The target is a thioredoxin-dependent peroxiredoxin from Bacillota.

Target sequence: MNNLKEFLNEEYYDKYKGKNLVVYIYPKDNTSGCTIEADGFSEVYDEFQKLNTEVVGISKDSEKTHENFRKKQGLKQELISDPERIFLNNFGCVYKGKMYGKEVTKTERSTFVFDKDMNLVKEFRKVKPDENPQEVLDFVRENLND

Starting minibinder sequence: SEEELMEASHREARANFILAILTILDMRRSGGENRARLRGLLDVYLARGFQAHARYMARKRRRQ

Predicted structure:
Amino acid sequence: MNNLKEFLNEEYYDKYKGKNLVVYIYPKDNTSGCTIEADGFSEVYDEFQKLNTEVVGISKDSEKTHENFRKKQGLKQELISDPERIFLNNFGCVYKGKMYGKEVTKTERSTFVFDKDMNLVKEFRKVKPDENPQEVLDFVRENLND
Amino acid sequence: SEEELMEASHREARANFILAILTILDMRRSGGENRARLRGLLDVYLARGFQAHARYMARKRRRQ
């Protein structure tokens, strides 16, 4: 099931039922790929707003690290701190890789789009950071513009 | 079926975590008693999400 309304209390459903939501998952603040992606979403943030769409990013970084990253880059979107990987795990964005022969936990760069009725309508997996912001904007413009 | 229950637990966890995200956004625009009320809701959504996620993980392990 991909509709959130059965889990929302009535107050939250009524408050947010008219907004789309873009949740993008990225590995770590202040790295080149994550900076490119964050800057890209920020550059088109006003276009998302015109489409009645909120954009939030999620990574394992602390709230303080997010605050500094947002300030340094001048980002318009909110960033959500997930240091215990609760959101990352639930969205299926955690996987095991190898670094210098050792197993390490990694984040799959992904973006999830929820429509104004809180339905999950699109998943972008293994996204390229320089391409993802525009491809998500194009999807919302073409499929969720009403 | 066990597959259906696993998927339901996953959807439940995701739903509560989306509610948590939306609550965080509201809290950043709020102060005073409204912010305190929203913090209470955030705690509820996180707790429900954790519980559903734990059920999902337990079911996923049994399939392995």
């Amino acid at each position: 099931m991909n509709n959130l309304k059965e889990f929302l209390n009535e107050e939250y459903y009524d408050k947010y039922k008219g907004k789309n939501l873009v949740v993008y998952i990225y590995p770590k603040d202040n790295t080149s790929g994550c900076t490119i992606e964050a800057d890209g979403f920020s550059e088109v943030y006003d276009e998302f707003q015109k489409l009645n769409t909120e954009v939030v990013g999620i990574s394992k970084d602390s709230e303080k690290t997010h605050e500094n990253f947002r300030k340094k880059q001048g980002l318009k979107q909110e960033l959500i701190s997930d240091p215990e990987r609760i959101f990352l795990n639930n969205f299926g964005c955690v996987y095991k890789g190898k670094m210098y022969g050792k197993e390490v936990t990694k984040t799959e760069r992904s973006t999830f789009v929820f429509d104004k009725d809180m339905n999950l309508v699109k998943e972008f997996r293994k996204v390229k950071p320089d391409e993802n912001p525009q491809e998500v904007l194009d999807f919302v413009r073409e499929n969720l513009n009403d | 079926s066990e597959e259906e229950l696993m998927e339901a637990s996953h959807r439940e966890a995701r739903a509560n975590f989306i509610l948590a995200i939306l609550t965080i956004l509201d809290m950043r625009r709020s102060g005073g008693e409204n912010r305190a009320r929203l913090r209470g809701l955030l705690d509820v959504y996180l707790a429900r999400g954790f519980q559903a996620h734990a059920r999902y993980m337990a079911r996923k392990r049994r399939r392995q």

The structures and binding effects here are all model predictions, and experiments might show something different.

The first mutant, L25E, is predicted to reduce the binder's affinity for the target. L25 sits on the binder's first helix and rests against target V56 and E78; with glutamate there, the binder can no longer be placed reliably. Presumably a carboxylate is unwelcome between a hydrophobic valine and another acid. The starting sequence remains the working design.

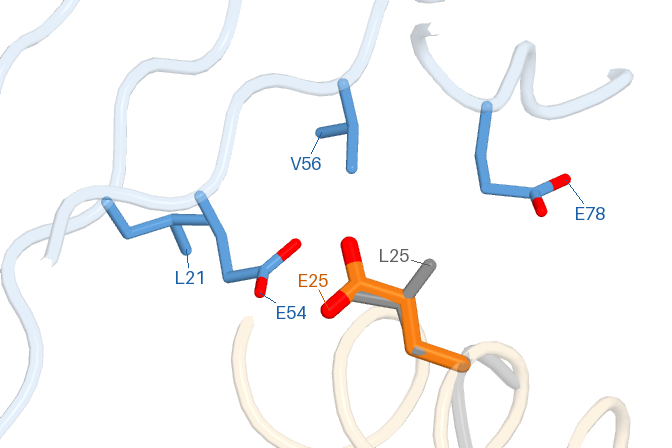
L25E laid onto the earlier design's pose, with the old side chain in gray, the new one in orange, and target L21, E54, V56 and E78 in blue. Each close-up shows one of several predicted models, with close polar atoms joined by dashes; the discussion ignores those that don't recur across predictions.

D26R, at the next position, makes for a worse binder in the model. D26 forms a salt bridge with target K15 and lies against Y16, to which it also hydrogen bonds. The mutant has no dependable pose to inspect, but reversing the charge would set arginine beside that lysine, probably turning attraction into repulsion. D26 stays.

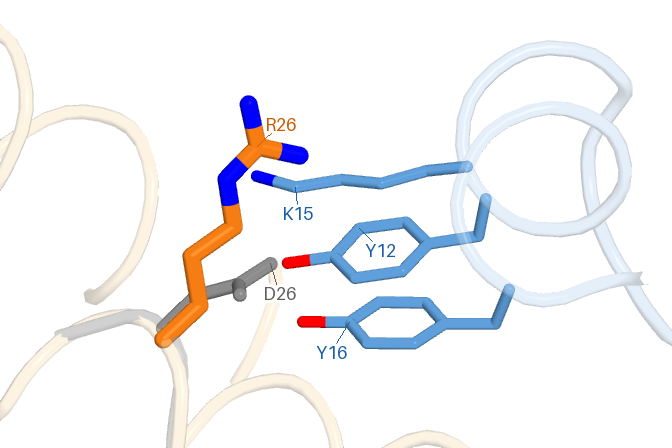
D26R laid onto the earlier design's pose, with target Y12, K15 and Y16.

With L22F, the modelled interaction gains a great deal of strength over the working design. Leucine at this first-helix position contacts target Y16, whereas phenylalanine reaches both Y16 and L21. The larger, flat ring seems to fill this hydrophobic patch more completely, enough to outweigh the packing lost between binder R28 and target E78 and between binder F50 and target I86. L22F is carried forward.

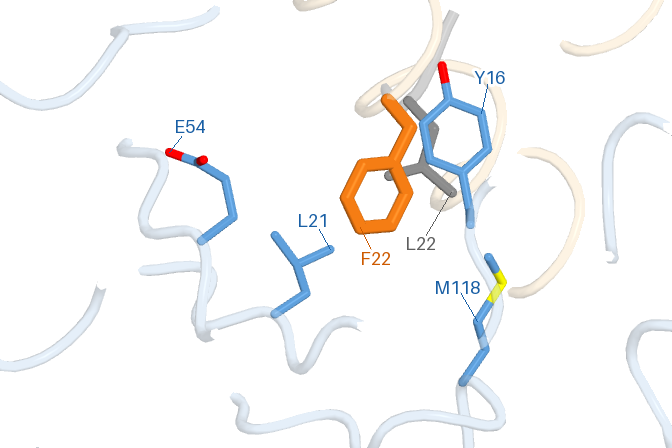
L22F with target Y16, L21, E54 and M118.

From what the model says, A15Y likely has little effect on binding. Alanine, on the first helix, only grazes target L4 and L8, while tyrosine settles against M118. There appears to be room for a ring, but the new contact brings no clear benefit, and the working design keeps A15.

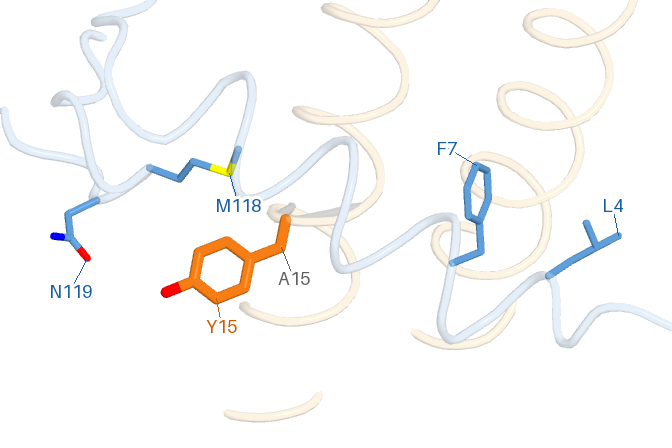
A15Y with target L4, F7, M118 and N119.

R28L is predicted to reduce affinity sharply. Near the end of the first helix, R28 makes a salt bridge with target E78 and a hydrogen bond to the backbone of L79. Leucine can make neither and merely brushes those residues. The pose shifts, binder I21 and L25 come away from target V56, and binder T23 loses its hydrogen bond to target Y12. This suggests that the arginine anchors the helix and holds its hydrophobic face in register. R28 is retained.

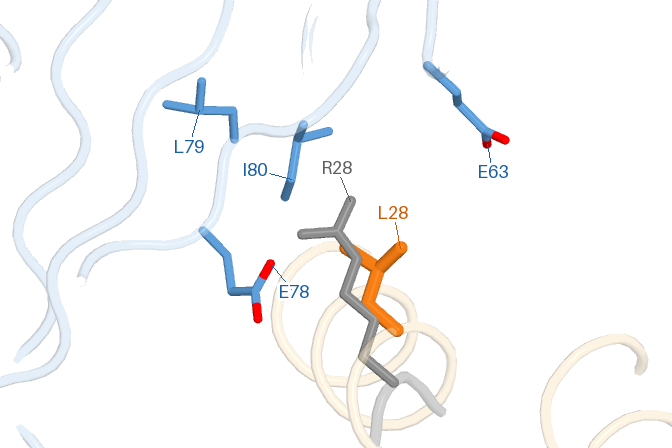
R28L with target E63, E78, L79 and I80.

Against this target, I18V is expected to make a better binder. Both side chains, midway along the first helix, contact target L21, F114 and M118. The differences appear elsewhere: binder R11 gains a hydrogen bond to target N119, binder R14 meets target L120, and binder I24 meets target F87. Removing one carbon while keeping the beta branch may let the helix seat more comfortably. I18V joins L22F in the working design.

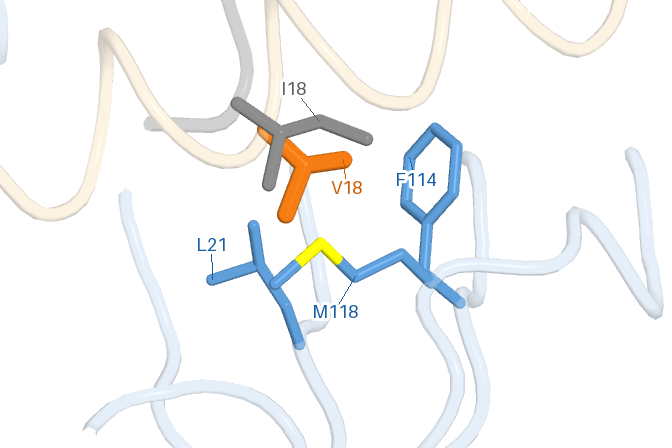
I18V with target L21, F114 and M118.

The computed interaction of the F22M mutant is far weaker than that of the working design. F22 now lies against target Y16, L21 and E54. Methionine keeps Y16 and L21 and adds a backbone hydrogen bond to Y16, and binder L19 picks up target Y12. However, binder V18 and I21 both lose target L21, and binder R11 loses its bond to target N119. A flexible chain apparently cannot organize this patch as the rigid ring does, which also fits the poorer showing of leucine. F22 stays.

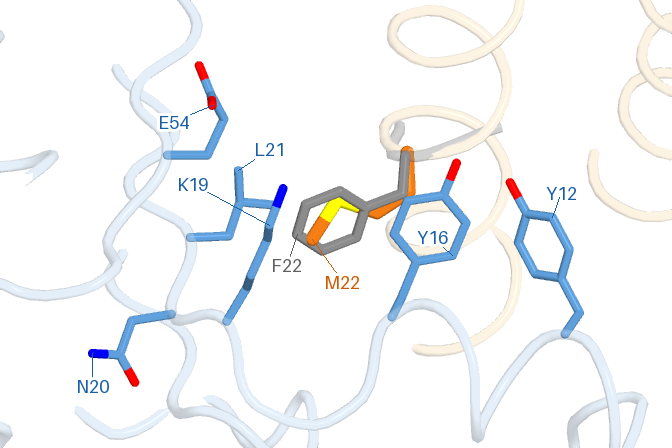
F22M with target Y12, Y16, K19, N20, L21 and E54.

The model suggests that R48H, on the second helix, leaves binding about the same. Arginine skims target L8 and N9, and histidine is just as marginal against F7. Binder R14 gains a salt bridge with target E123 but also approaches the like charge of target R125, while binder R11 loses its bond to target N119. These changes may be minor or may cancel, and R48H is not kept.

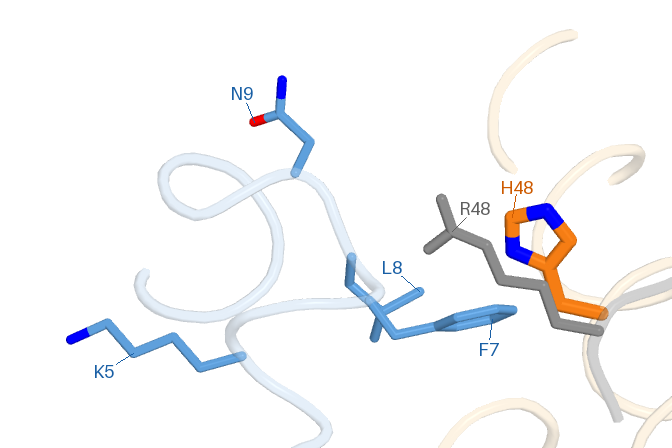
R48H with target K5, F7, L8 and N9.

In the modelled complex, R14N is an affinity-enhancing substitution. R14, on the first helix, leans on target F114 and L120; asparagine retains only F114, and the hydrogen bond from binder R11 to target N119 disappears. The contacts therefore do not explain the gain. Perhaps a short, neutral side chain is easier to accommodate than a long, charged one. The working design now carries R14N, I18V and L22F.

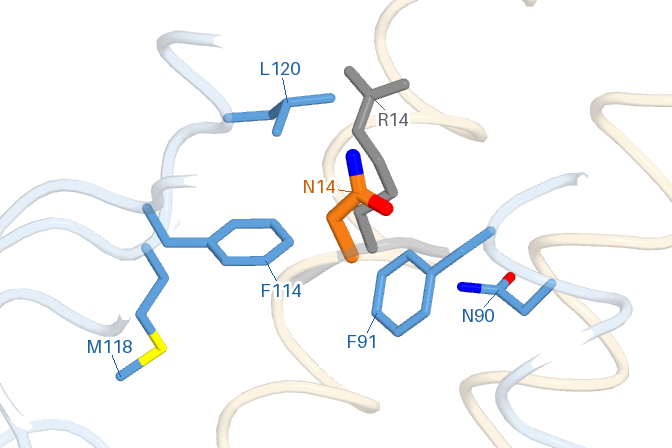
R14N with target N90, F91, F114, M118 and L120.

D26L is predicted to make a far worse binder. Leucine cannot reproduce the aspartate's salt bridge to target K15 or its hydrogen bond to Y16. The binder adopts a different pose, with L26 against target F87, N90 and F91, so these contacts reflect a rearranged interface. Taken with D26R, this suggests that the aspartate's polar interactions help set the binder's orientation. D26 is kept.

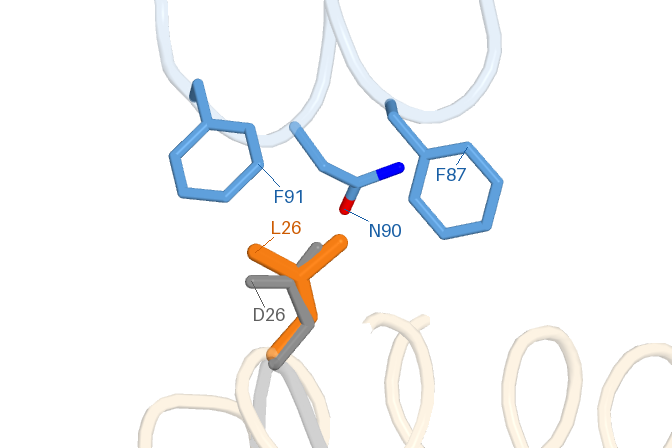
D26L with the old binder laid onto the new pose, beside target F87, N90 and F91.

With N14I, the predicted interaction loses strength against the working design. Asparagine contacts target F114, and isoleucine reaches both F114 and L120, as arginine did. Extra packing does not account for a loss, but both bulkier residues trail asparagine, so this position may prefer something small and polar. N14 remains.

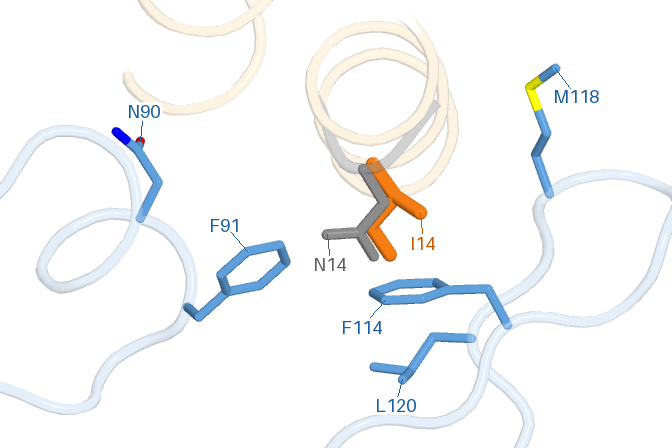
N14I with target N90, F91, F114, M118 and L120.

According to the model, R11K likely makes no real difference to binding. In the working design, R11 on the first helix has only a glancing contact with target N119, and lysine behaves the same way. The substitution preserves the charge at what looks like a peripheral site, and it is not adopted.

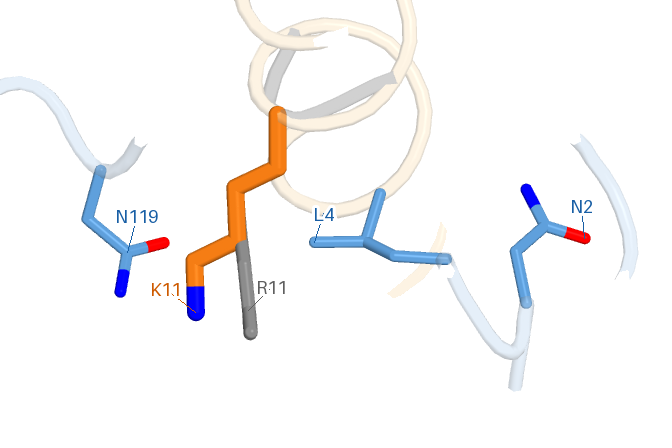
R11K with target N2, L4 and N119.

R37V, on the second helix, is computed to be roughly affinity-neutral. Arginine just reaches target Y12, whereas valine sits against N2 and F7. Binder L41 also gains target F7 and L8, and binder R29 forms a salt bridge with target E54. The contacts do not explain why these additions bring no benefit. The working design keeps R37.

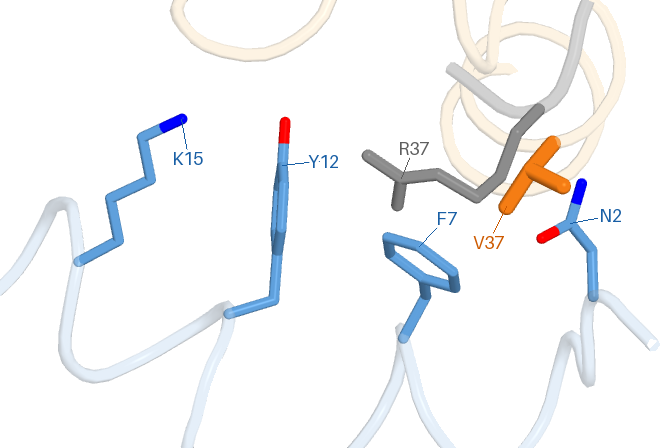
R37V with target N2, F7, Y12 and K15.

V18L makes for a much worse binder in the prediction. Leucine meets the same target residues as valine, namely L21, F114 and M118. Farther along the helix, however, binder F22 and L25 lose target E54, and binder I24 loses target I80. Leucine branches farther from the backbone and may prop the helix away from the surface. Since valine also outperforms isoleucine, the site seems to have little room to spare. V18 stays.

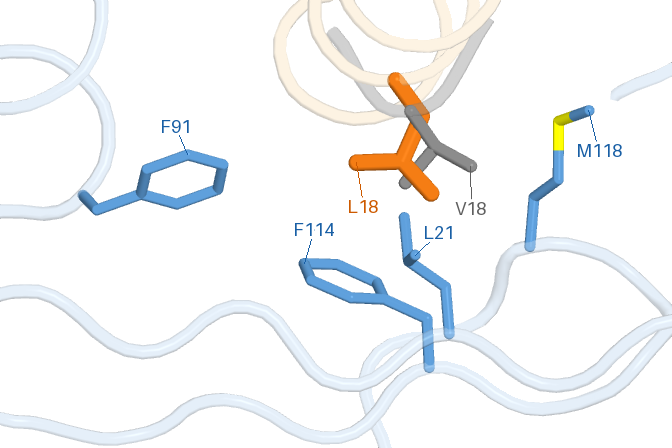
V18L with target L21, F91, F114 and M118.

The R37K mutant keeps about the same predicted strength as the working design. Arginine's faint contact with target Y12 goes, and lysine finds no lasting partner on the target. That contact probably contributes little, and the substitution is not carried forward.

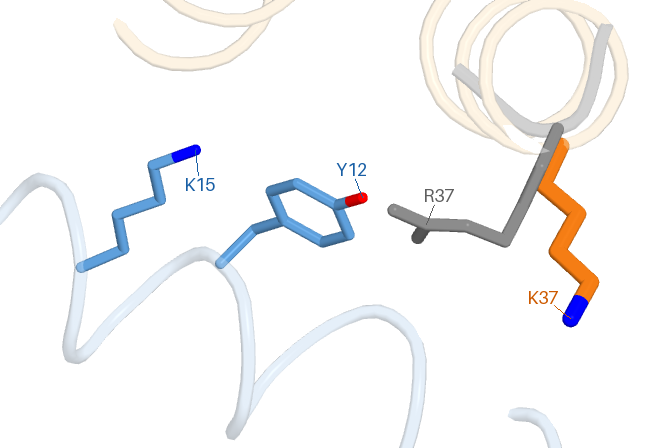
R37K with target Y12 and K15.

From the model, S30A likely has no appreciable effect on binding. This position lies in the loop between the binder's helices, where neither serine nor alanine holds a contact with the target. Removing the hydroxyl appears to matter little, and S30 is left in place.

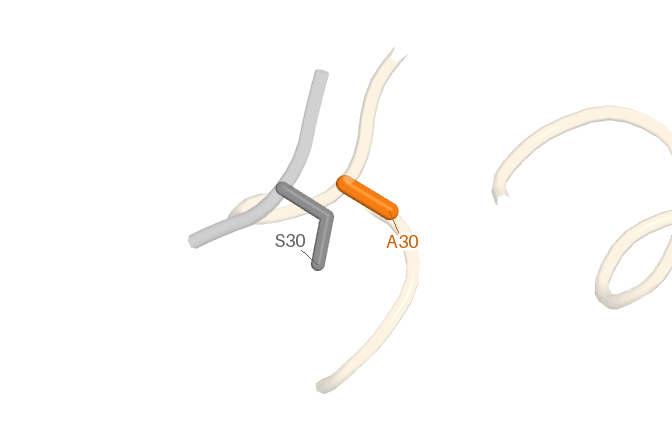
S30A, with no target residue close enough to be drawn.

R37H is predicted to be an essentially affinity-neutral substitution. Histidine trades the arginine's light touch on target Y12 for packing against L8. With arginine, valine, lysine and histidine all faring alike, this position seems to have little influence on the interface. The working design is unchanged.

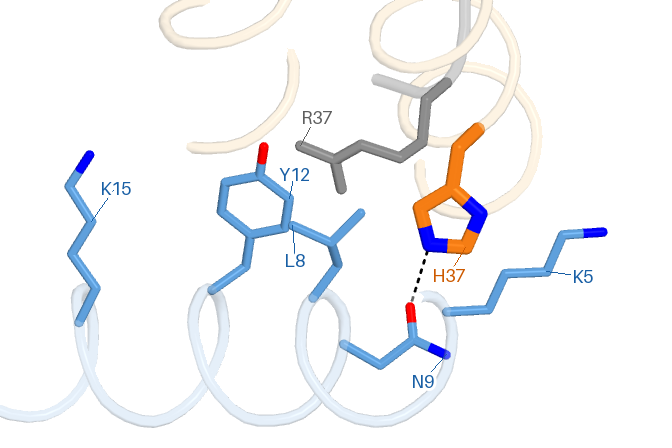
R37H with target K5, L8, N9, Y12 and K15.

The best design overall combines R14N, I18V and L22F. It is predicted to bind far better than the starting sequence, and its interface is modelled with confidence.

Final sequence: SEEELMEASHREANANFVLAIFTILDMRRSGGENRARLRGLLDVYLARGFQAHARYMARKRRRQ

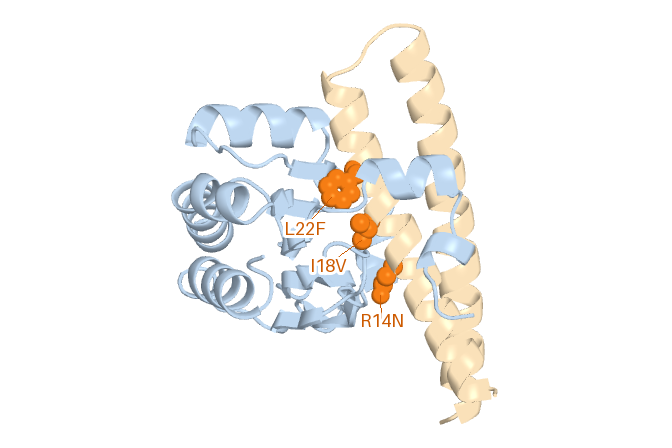
The whole final complex, with the target in pale blue, the binder in pale orange, and the side chains changed by R14N, I18V and L22F as orange spheres.

For this target, the predictions favor a helix with a closely fitted hydrophobic face and polar anchors at one end. The binder does best with an aromatic ring at position 22, against target Y16 and L21, and a compact valine at 18, against target L21, F114 and M118. Binder L25 supplies a hydrophobic side chain beside target V56, and the small, neutral N14 is preferred beside target F114. Binder F17, A20, I21 and I24 extend this face around target F87, and L41, Y45, L46 and H53 add contacts from the second helix, although none of these was varied. The anchors are binder D26, an acid paired with target K15 and Y16, and binder R28, which in the final design engages target E63, E78 and the backbone of L79.

The predictions argue against replacing either anchor with leucine, reversing the charge at binder position 26, or placing an acid at 25. They also disfavor exchanging the ring at 22 for an aliphatic chain and adding bulk at 14 or 18. Binder positions 11, 15, 30, 37 and 48 tolerate the substitutions tried but gain nothing clear from them, even where new contacts appear. Predicted affinity here depends much more on fitting the first helix to the surface and keeping its anchors than on adding contacts around the rim.